The target was a PTS EIIA type-2 domain-containing protein from Lactobacillales: MEIFVNDAANNVKSYQEAIQLSGGKLVEAGMIDPQYIDACIDREADFPTGLLLANGEGIAMPHGNSDLVKKDSLSVVRAKNPIEFGRMEDKDQKVNCSLIFNLALASGQQHLSILRKLIGLFQDEAFVKTCQTASKEEVQSFIANQLAE

The starting design was a 94-residue minibinder: SKAIEAQRNLYKYLRRKKAFKVLTENPKLKEVAEKVQKFKSSYTPEIPDEEFLNALDNLKKLIRKKLSDPKEQKKFIEKAENIFDQFYTLMYLQ

Predicted complex (target, then binder):
Amino acid sequence: MEIFVNDAANNVKSYQEAIQLSGGKLVEAGMIDPQYIDACIDREADFPTGLLLANGEGIAMPHGNSDLVKKDSLSVVRAKNPIEFGRMEDKDQKVNCSLIFNLALASGQQHLSILRKLIGLFQDEAFVKTCQTASKEEVQSFIANQLAE
Amino acid sequence: SKAIEAQRNLYKYLRRKKAFKVLTENPKLKEVAEKVQKFKSSYTPEIPDEEFLNALDNLKKLIRKKLSDPKEQKKFIEKAENIFDQFYTLMYLQ
């Protein structure tokens, strides 16, 4: 699975912009159909992905239709200025997300295994801290190794 | 563990109400919405992924049976997929 890590510029403020940035990296790499970005944004409005973790950290996991995905990939955006996403449990609540994991999977049946691994990793404070603080290249390798287990 | 499980059960309940509202935007899907509501109330994280996927597949078949317009079928099949994806995610979020 191809993994991309990028930092959001300070002018990236909305969840739409975060999804455009993370999805744009996947389009550039040939991983997704450009319509996947719009599908993620449309889905987020009604089915938000913002996760509020027990330690107060926020993570979003936007994703769209698997039929718009060419190759399995993950685009991670790091936001020092957290970006507001709707809360998965209640879209009328908000979560300030410092990490955005745009997950693009071509196979619907492998989704649950990878999704379950990621959800477990999000609850590991050492994993989240490493994603926030290590170099982009280190984070790419680190996530790849964690998901391969 | 009891506090985490109680919180997850509350979130499952709130999500059942939202899923019902979303699906019943088309009145022909009332039976579909009722099945989603019933399924989410009885499901636990210990149920195998295959059973979860089979439940979703059966729901998609029911949507195709209740709706004749392919655009409406696609629209509500995607809503059902989104509902199940969120439910799956929240079952594993502690």

The site combined the target's hydrophobic Phe47, Leu51, Met88, Leu112, Leu115 and Ile119 with polar residues such as Arg43, His63, Arg116 and Gln123. The binder laid helix 4 across it, while helix 3 met target Leu112 and Arg116. All structures and effects on binding came from computation, and none from experiment. Each mutant was made from, and compared with, the best design so far, called the reference.

Lysine in place of binder Tyr13 was predicted to be neutral. Neither the aromatic ring nor the charged chain made steady contact with the target from this helix 1 position, and the starting design remained the reference.

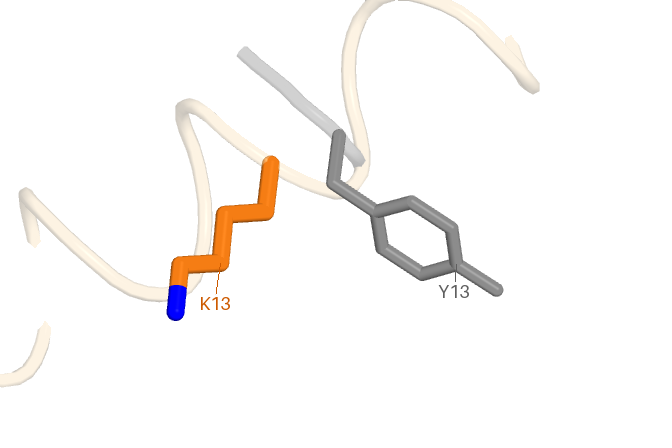
Lysine in place of Tyr13, with the old side chain gray and the new one orange; target residues, blue in close-ups, were too distant to be drawn. Here and below, any dashes link polar atoms that lie close in one sampled model; only those that persist from model to model count as bonds in the text.

With lysine in place of Arg15, also on binder helix 1, predicted affinity was essentially unchanged. The replacement conserved a positive charge that had no steady partner on the target, and it was not kept.

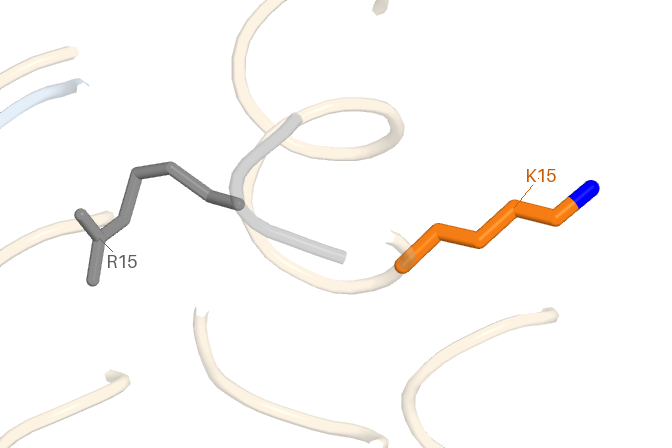
Lysine in place of Arg15, with the old binder laid onto the new pose and no target residue near enough to draw.

Asparagine in place of the binder's terminal Gln94 made little difference to predicted binding. Glutamine had rested against target Gln123 and formed a backbone hydrogen bond with it. The shorter amide only grazed Gln123, and binder Leu93 lost touch with it too, suggesting that these terminal contacts contributed little. Gln94 stayed.

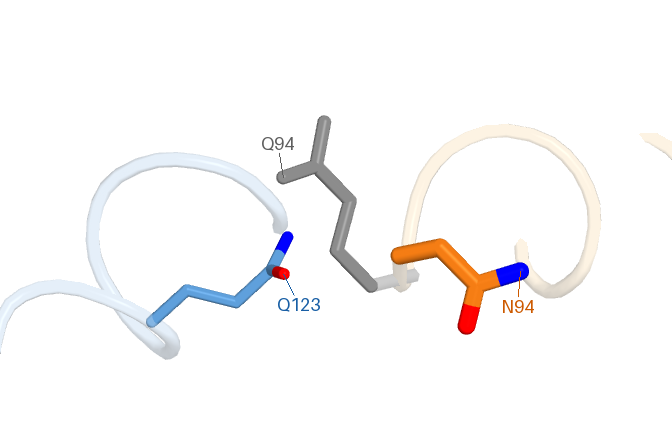
Asparagine in place of Gln94, beside target Gln123.

Glutamine in place of Thr89, on binder helix 4, gave a poorer predicted binder. Threonine had nestled among target Leu51, Met88 and Ile119; glutamine touched Met88 and Leu115 instead. Binder Tyr88 lost target Leu115, and binder Tyr92 lost target Ile119 and Gln123. The longer, polar side chain probably fitted this hydrophobic patch badly.

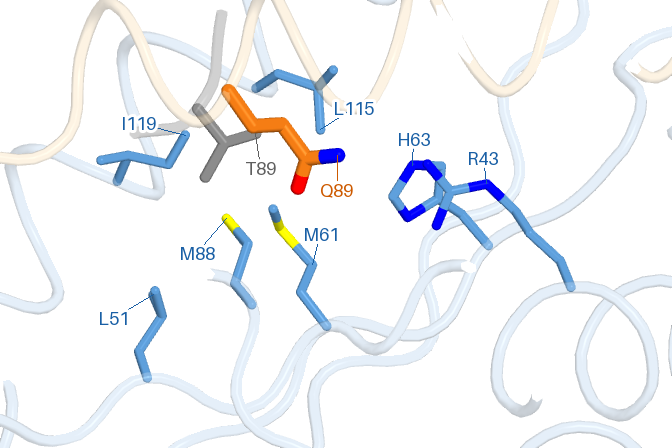
Glutamine in place of Thr89, among target Arg43, Leu51, Met61, His63, Met88, Leu115 and Ile119.

Tryptophan in place of the same Thr89 was predicted to diminish binding greatly. The indole kept target Met88 and Ile119 and reached Met61, His63, Leu115 and Phe122, but gave up Leu51. As with glutamine, a larger residue seemed to crowd a space suited to threonine: touching more of the target did not amount to fitting it.

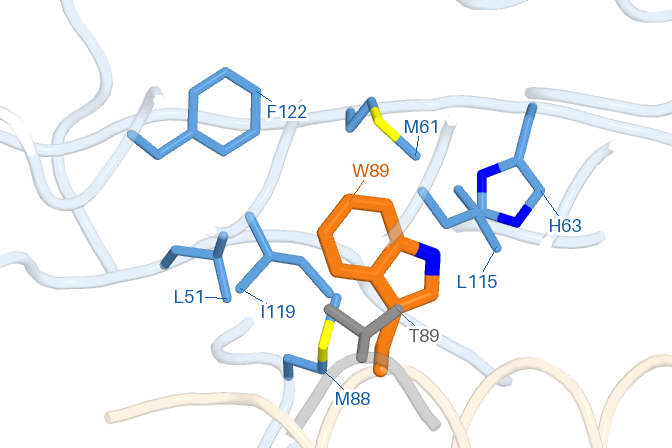
Tryptophan in place of Thr89, among target Leu51, Met61, His63, Met88, Leu115, Ile119 and Phe122.

A mutant with leucine in place of both Asp49 and Asn82, and phenylalanine in place of Thr89, was predicted to bind far more weakly. It could not be placed reliably on the target, so its contacts were unknown. Leucines could not reproduce the salt bridge from Asp49 to target Arg116 or the side-chain hydrogen bonding of Asn82, which had engaged target Arg43, and position 89 was again enlarged. Any of these might have mattered.

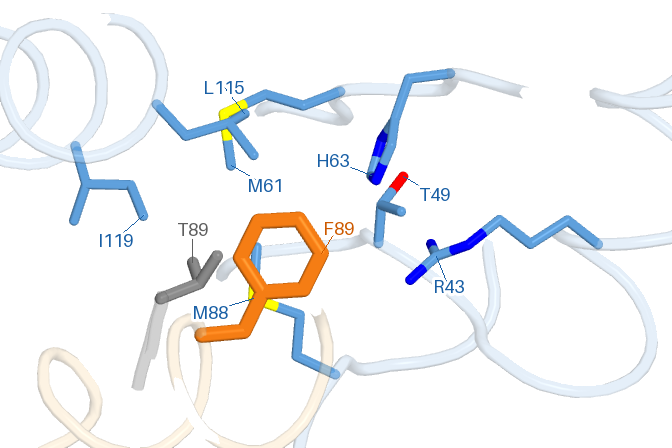
Phenylalanine in place of Thr89, among target Arg43, Thr49, Met61, His63, Met88, Leu115 and Ile119.

Glutamine in place of Tyr92, at the end of binder helix 4, increased predicted affinity, and this mutant became the reference. Glutamine preserved the packing against target Ile119 and the backbone hydrogen bond to Gln123, but not the tyrosine's contact with Arg116. Binder Glu78 also lost its hydrogen bond to target Asn65. These contacts did not explain the gain, though a flexible amide may have suited the helix end better than a bulky ring.

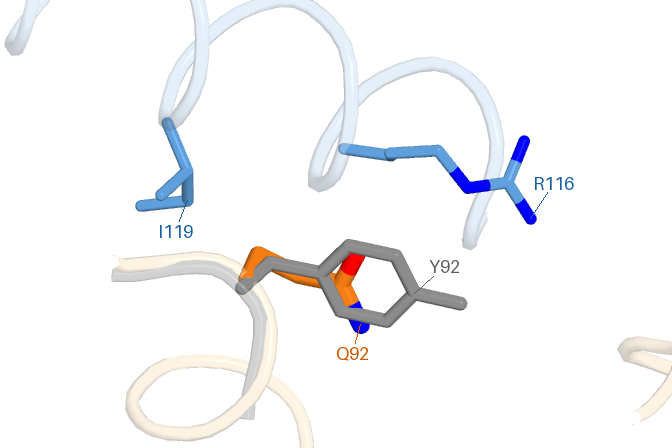
Glutamine in place of Tyr92, beside target Arg116 and Ile119.

Phenylalanine in place of Leu90, on binder helix 4, was predicted to be strongly deleterious. Both residues lay against target Met88 and Glu89. Although binder Glu78 regained its hydrogen bond, binder Thr89 parted from target Leu51 and binder Gln92 lost its bond to target Gln123. The rigid ring may have nudged its neighbours out of position.

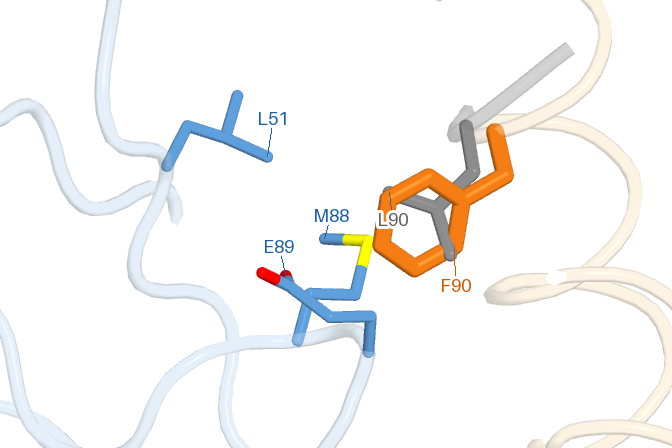
Phenylalanine in place of Leu90, near target Leu51, Met88 and Glu89.

With valine in place of Asp49, on binder helix 3, predicted affinity decreased. Valine still touched target Leu112 but offered no charge to Arg116. Binder Tyr88 also lost its hydrogen bond to that arginine and its contact with target Leu115, so the salt bridge perhaps helped hold Arg116 ready for another partner.

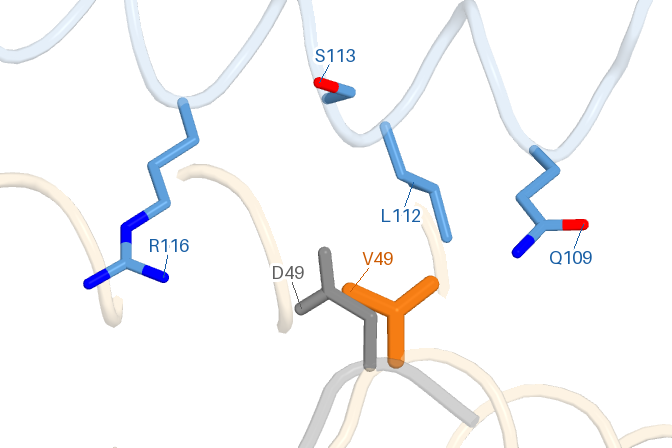
Valine in place of Asp49, near target Gln109, Leu112, Ser113 and Arg116.

Proline in place of binder Gln86 produced a much poorer predicted binder, with no dependable model of the complex. Glutamine had packed against target Phe47 and Met88 and hydrogen-bonded to the backbone of Pro48. Proline, having no hydrogen bond donor in side chain or backbone, probably both removed that bond and distorted helix 4.

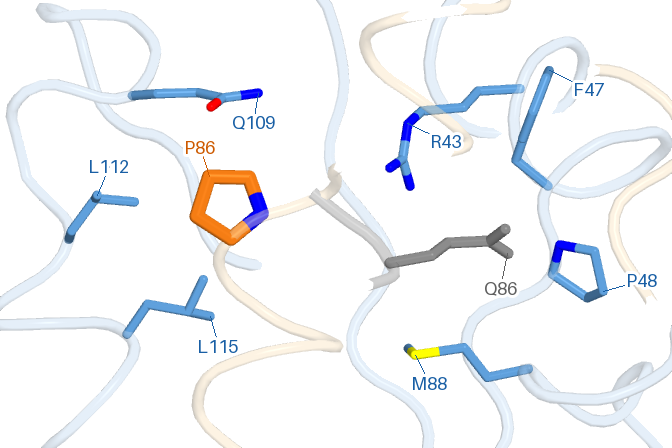
Proline in place of Gln86, laid onto the earlier design's pose, with target Arg43, Phe47, Pro48, Met88, Gln109, Leu112 and Leu115.

Methionine in place of binder Arg15, glycine in place of Lys28 and leucine in place of Ile83 were together predicted to boost binding, and all entered the reference. Met15 only brushed target Glu89, while loop position 28 made no steady contact before or after. On helix 4, Leu83 lay against target Phe47 as isoleucine had, and binder Gln86 gained a hydrogen bond to the backbone of target Met88. Leucine's different branching might have seated the helix better, but no replacement could be credited individually.

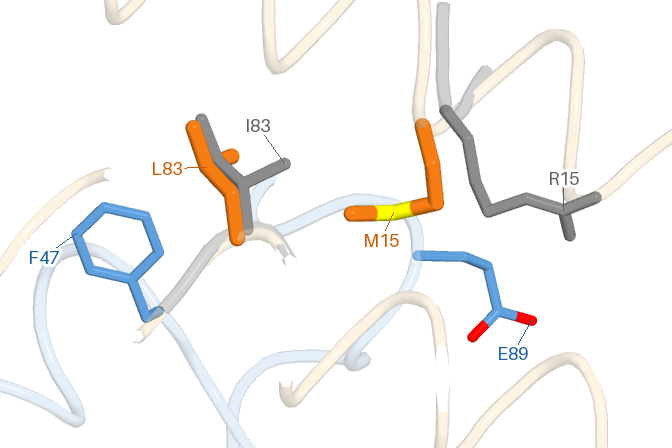
Leucine in place of Ile83 and methionine in place of Arg15, with target Phe47 and Glu89.

A mutant with glutamine in place of Glu25, aspartate in place of Asn54 and leucine in place of Phe87 was predicted to bind much more weakly. These positions, on binder helices 1, 3 and 4, had no steady target contact in either design, yet the bond from Gln86 to target Met88 disappeared. The cause was presumably indirect, perhaps altered charge or packing within the binder.

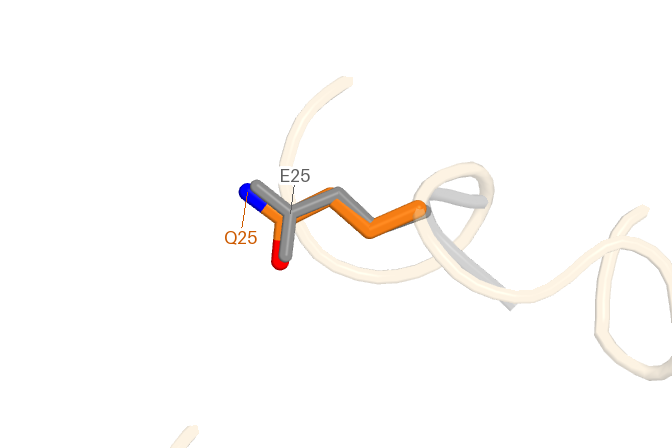
Glutamine in place of Glu25, with no target residue near enough to draw.

Glutamate in place of binder Leu14, glutamine in place of Asn82 and leucine in place of Tyr88 sharply decreased predicted affinity and left the binding geometry uncertain. In the reference, Leu14 on helix 1 touched target Glu89, which might repel a glutamate. Asn82 engaged target Arg43 and Phe47, and Tyr88 covered target Leu112 and Leu115 while hydrogen-bonding to Arg116, something a leucine side chain could not do. The separate effects remained unresolved.

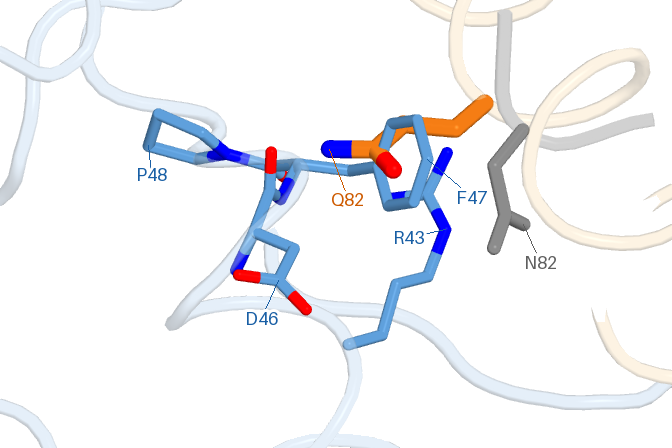
Glutamine in place of Asn82, laid onto the earlier design's pose, with target Arg43, Asp46, Phe47 and Pro48.

Glutamate in place of Lys79, on binder helix 4, was predicted to be highly deleterious. Contact with target Phe47 survived, but binder Leu14 left target Glu89, and binder Gln86 and Gln94 lost their hydrogen bonds to target Met88 and Gln123, respectively. Reversing the charge near target Asp46 may have shifted the whole binder.

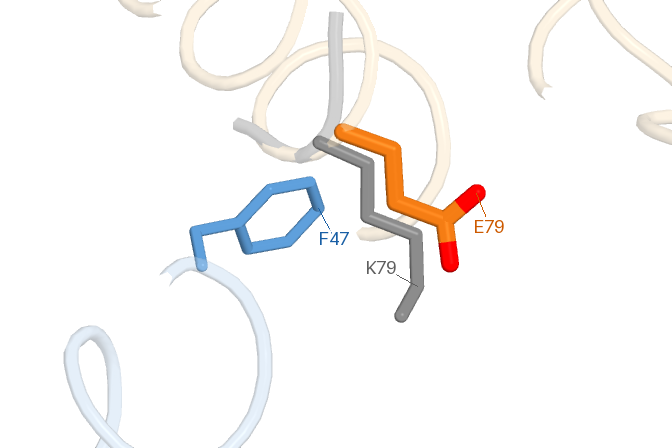
Glutamate in place of Lys79, beside target Phe47.

Serine in place of Leu53, glutamate in place of Asn82 and methionine in place of Tyr88 made a far poorer predicted binder. On binder helix 3, leucine had packed against target Gln109 and Leu112, whereas serine scarcely reached Leu112. The methionine touched target Leu115 and Arg116 but lacked tyrosine's hydrogen bond and its Leu112 contact, and binder Gln86 lost its bond to target Met88. Binder Glu82 formed a salt bridge with target Arg43 and a hydrogen bond with His63, and binder Lys74, Glu78 and Lys79 found polar partners. These gains apparently could not offset the losses, although no replacement was tested alone.

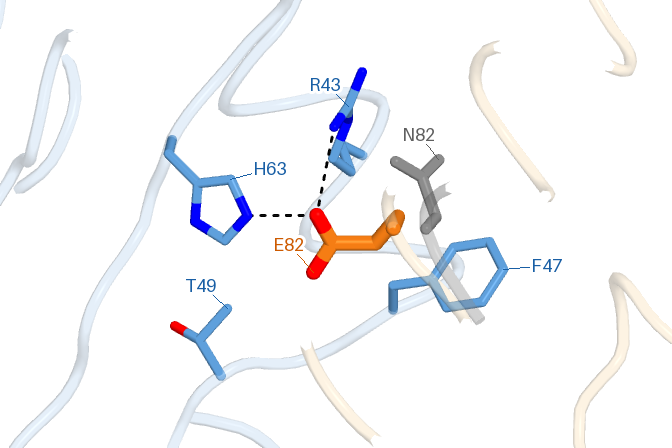
Glutamate in place of Asn82, among target Arg43, Phe47, Thr49 and His63.

The best design overall carried Met15, Gly28, Leu83 and Gln92, and was predicted to bind far more tightly than the starting design: SKAIEAQRNLYKYLMRKKAFKVLTENPGLKEVAEKVQKFKSSYTPEIPDEEFLNALDNLKKLIRKKLSDPKEQKKFIEKAENLFDQFYTLMQLQ

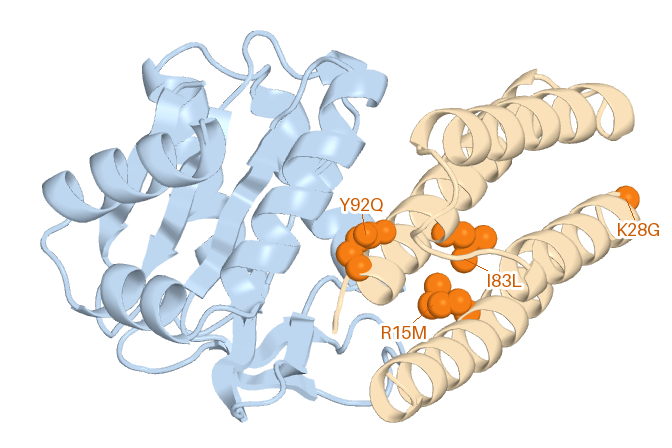
The final complex, with the target pale blue, the binder pale orange and side chains that differ from the start as orange spheres.

The predictions favored a binder whose helix 4 matched the target's hydrophobic surface with moderately sized side chains: Leu83 against target Phe47, a compact Thr89 among target Leu51, Met88 and Ile119, Leu90 against target Met88, and glutamine over tyrosine at position 92. Target Leu112 was covered by the binder's Phe52, Leu53 and Tyr88. Polar partners surrounded this packing, with binder Asp49 and Tyr88 holding target Arg116, binder Asn82 and Asp85 meeting target Arg43 and His63, and binder Gln86 bonding to the target's backbone.

The predictions disfavored larger residues at binder positions 89 and 90, proline at 86, an acid in place of Lys79 and loss of the carboxylate at 49. Less certainly, because the replacements came in groups, they argued against trading the packing around target Leu112 for extra salt bridges, and against assuming that residues without target contacts were free to change.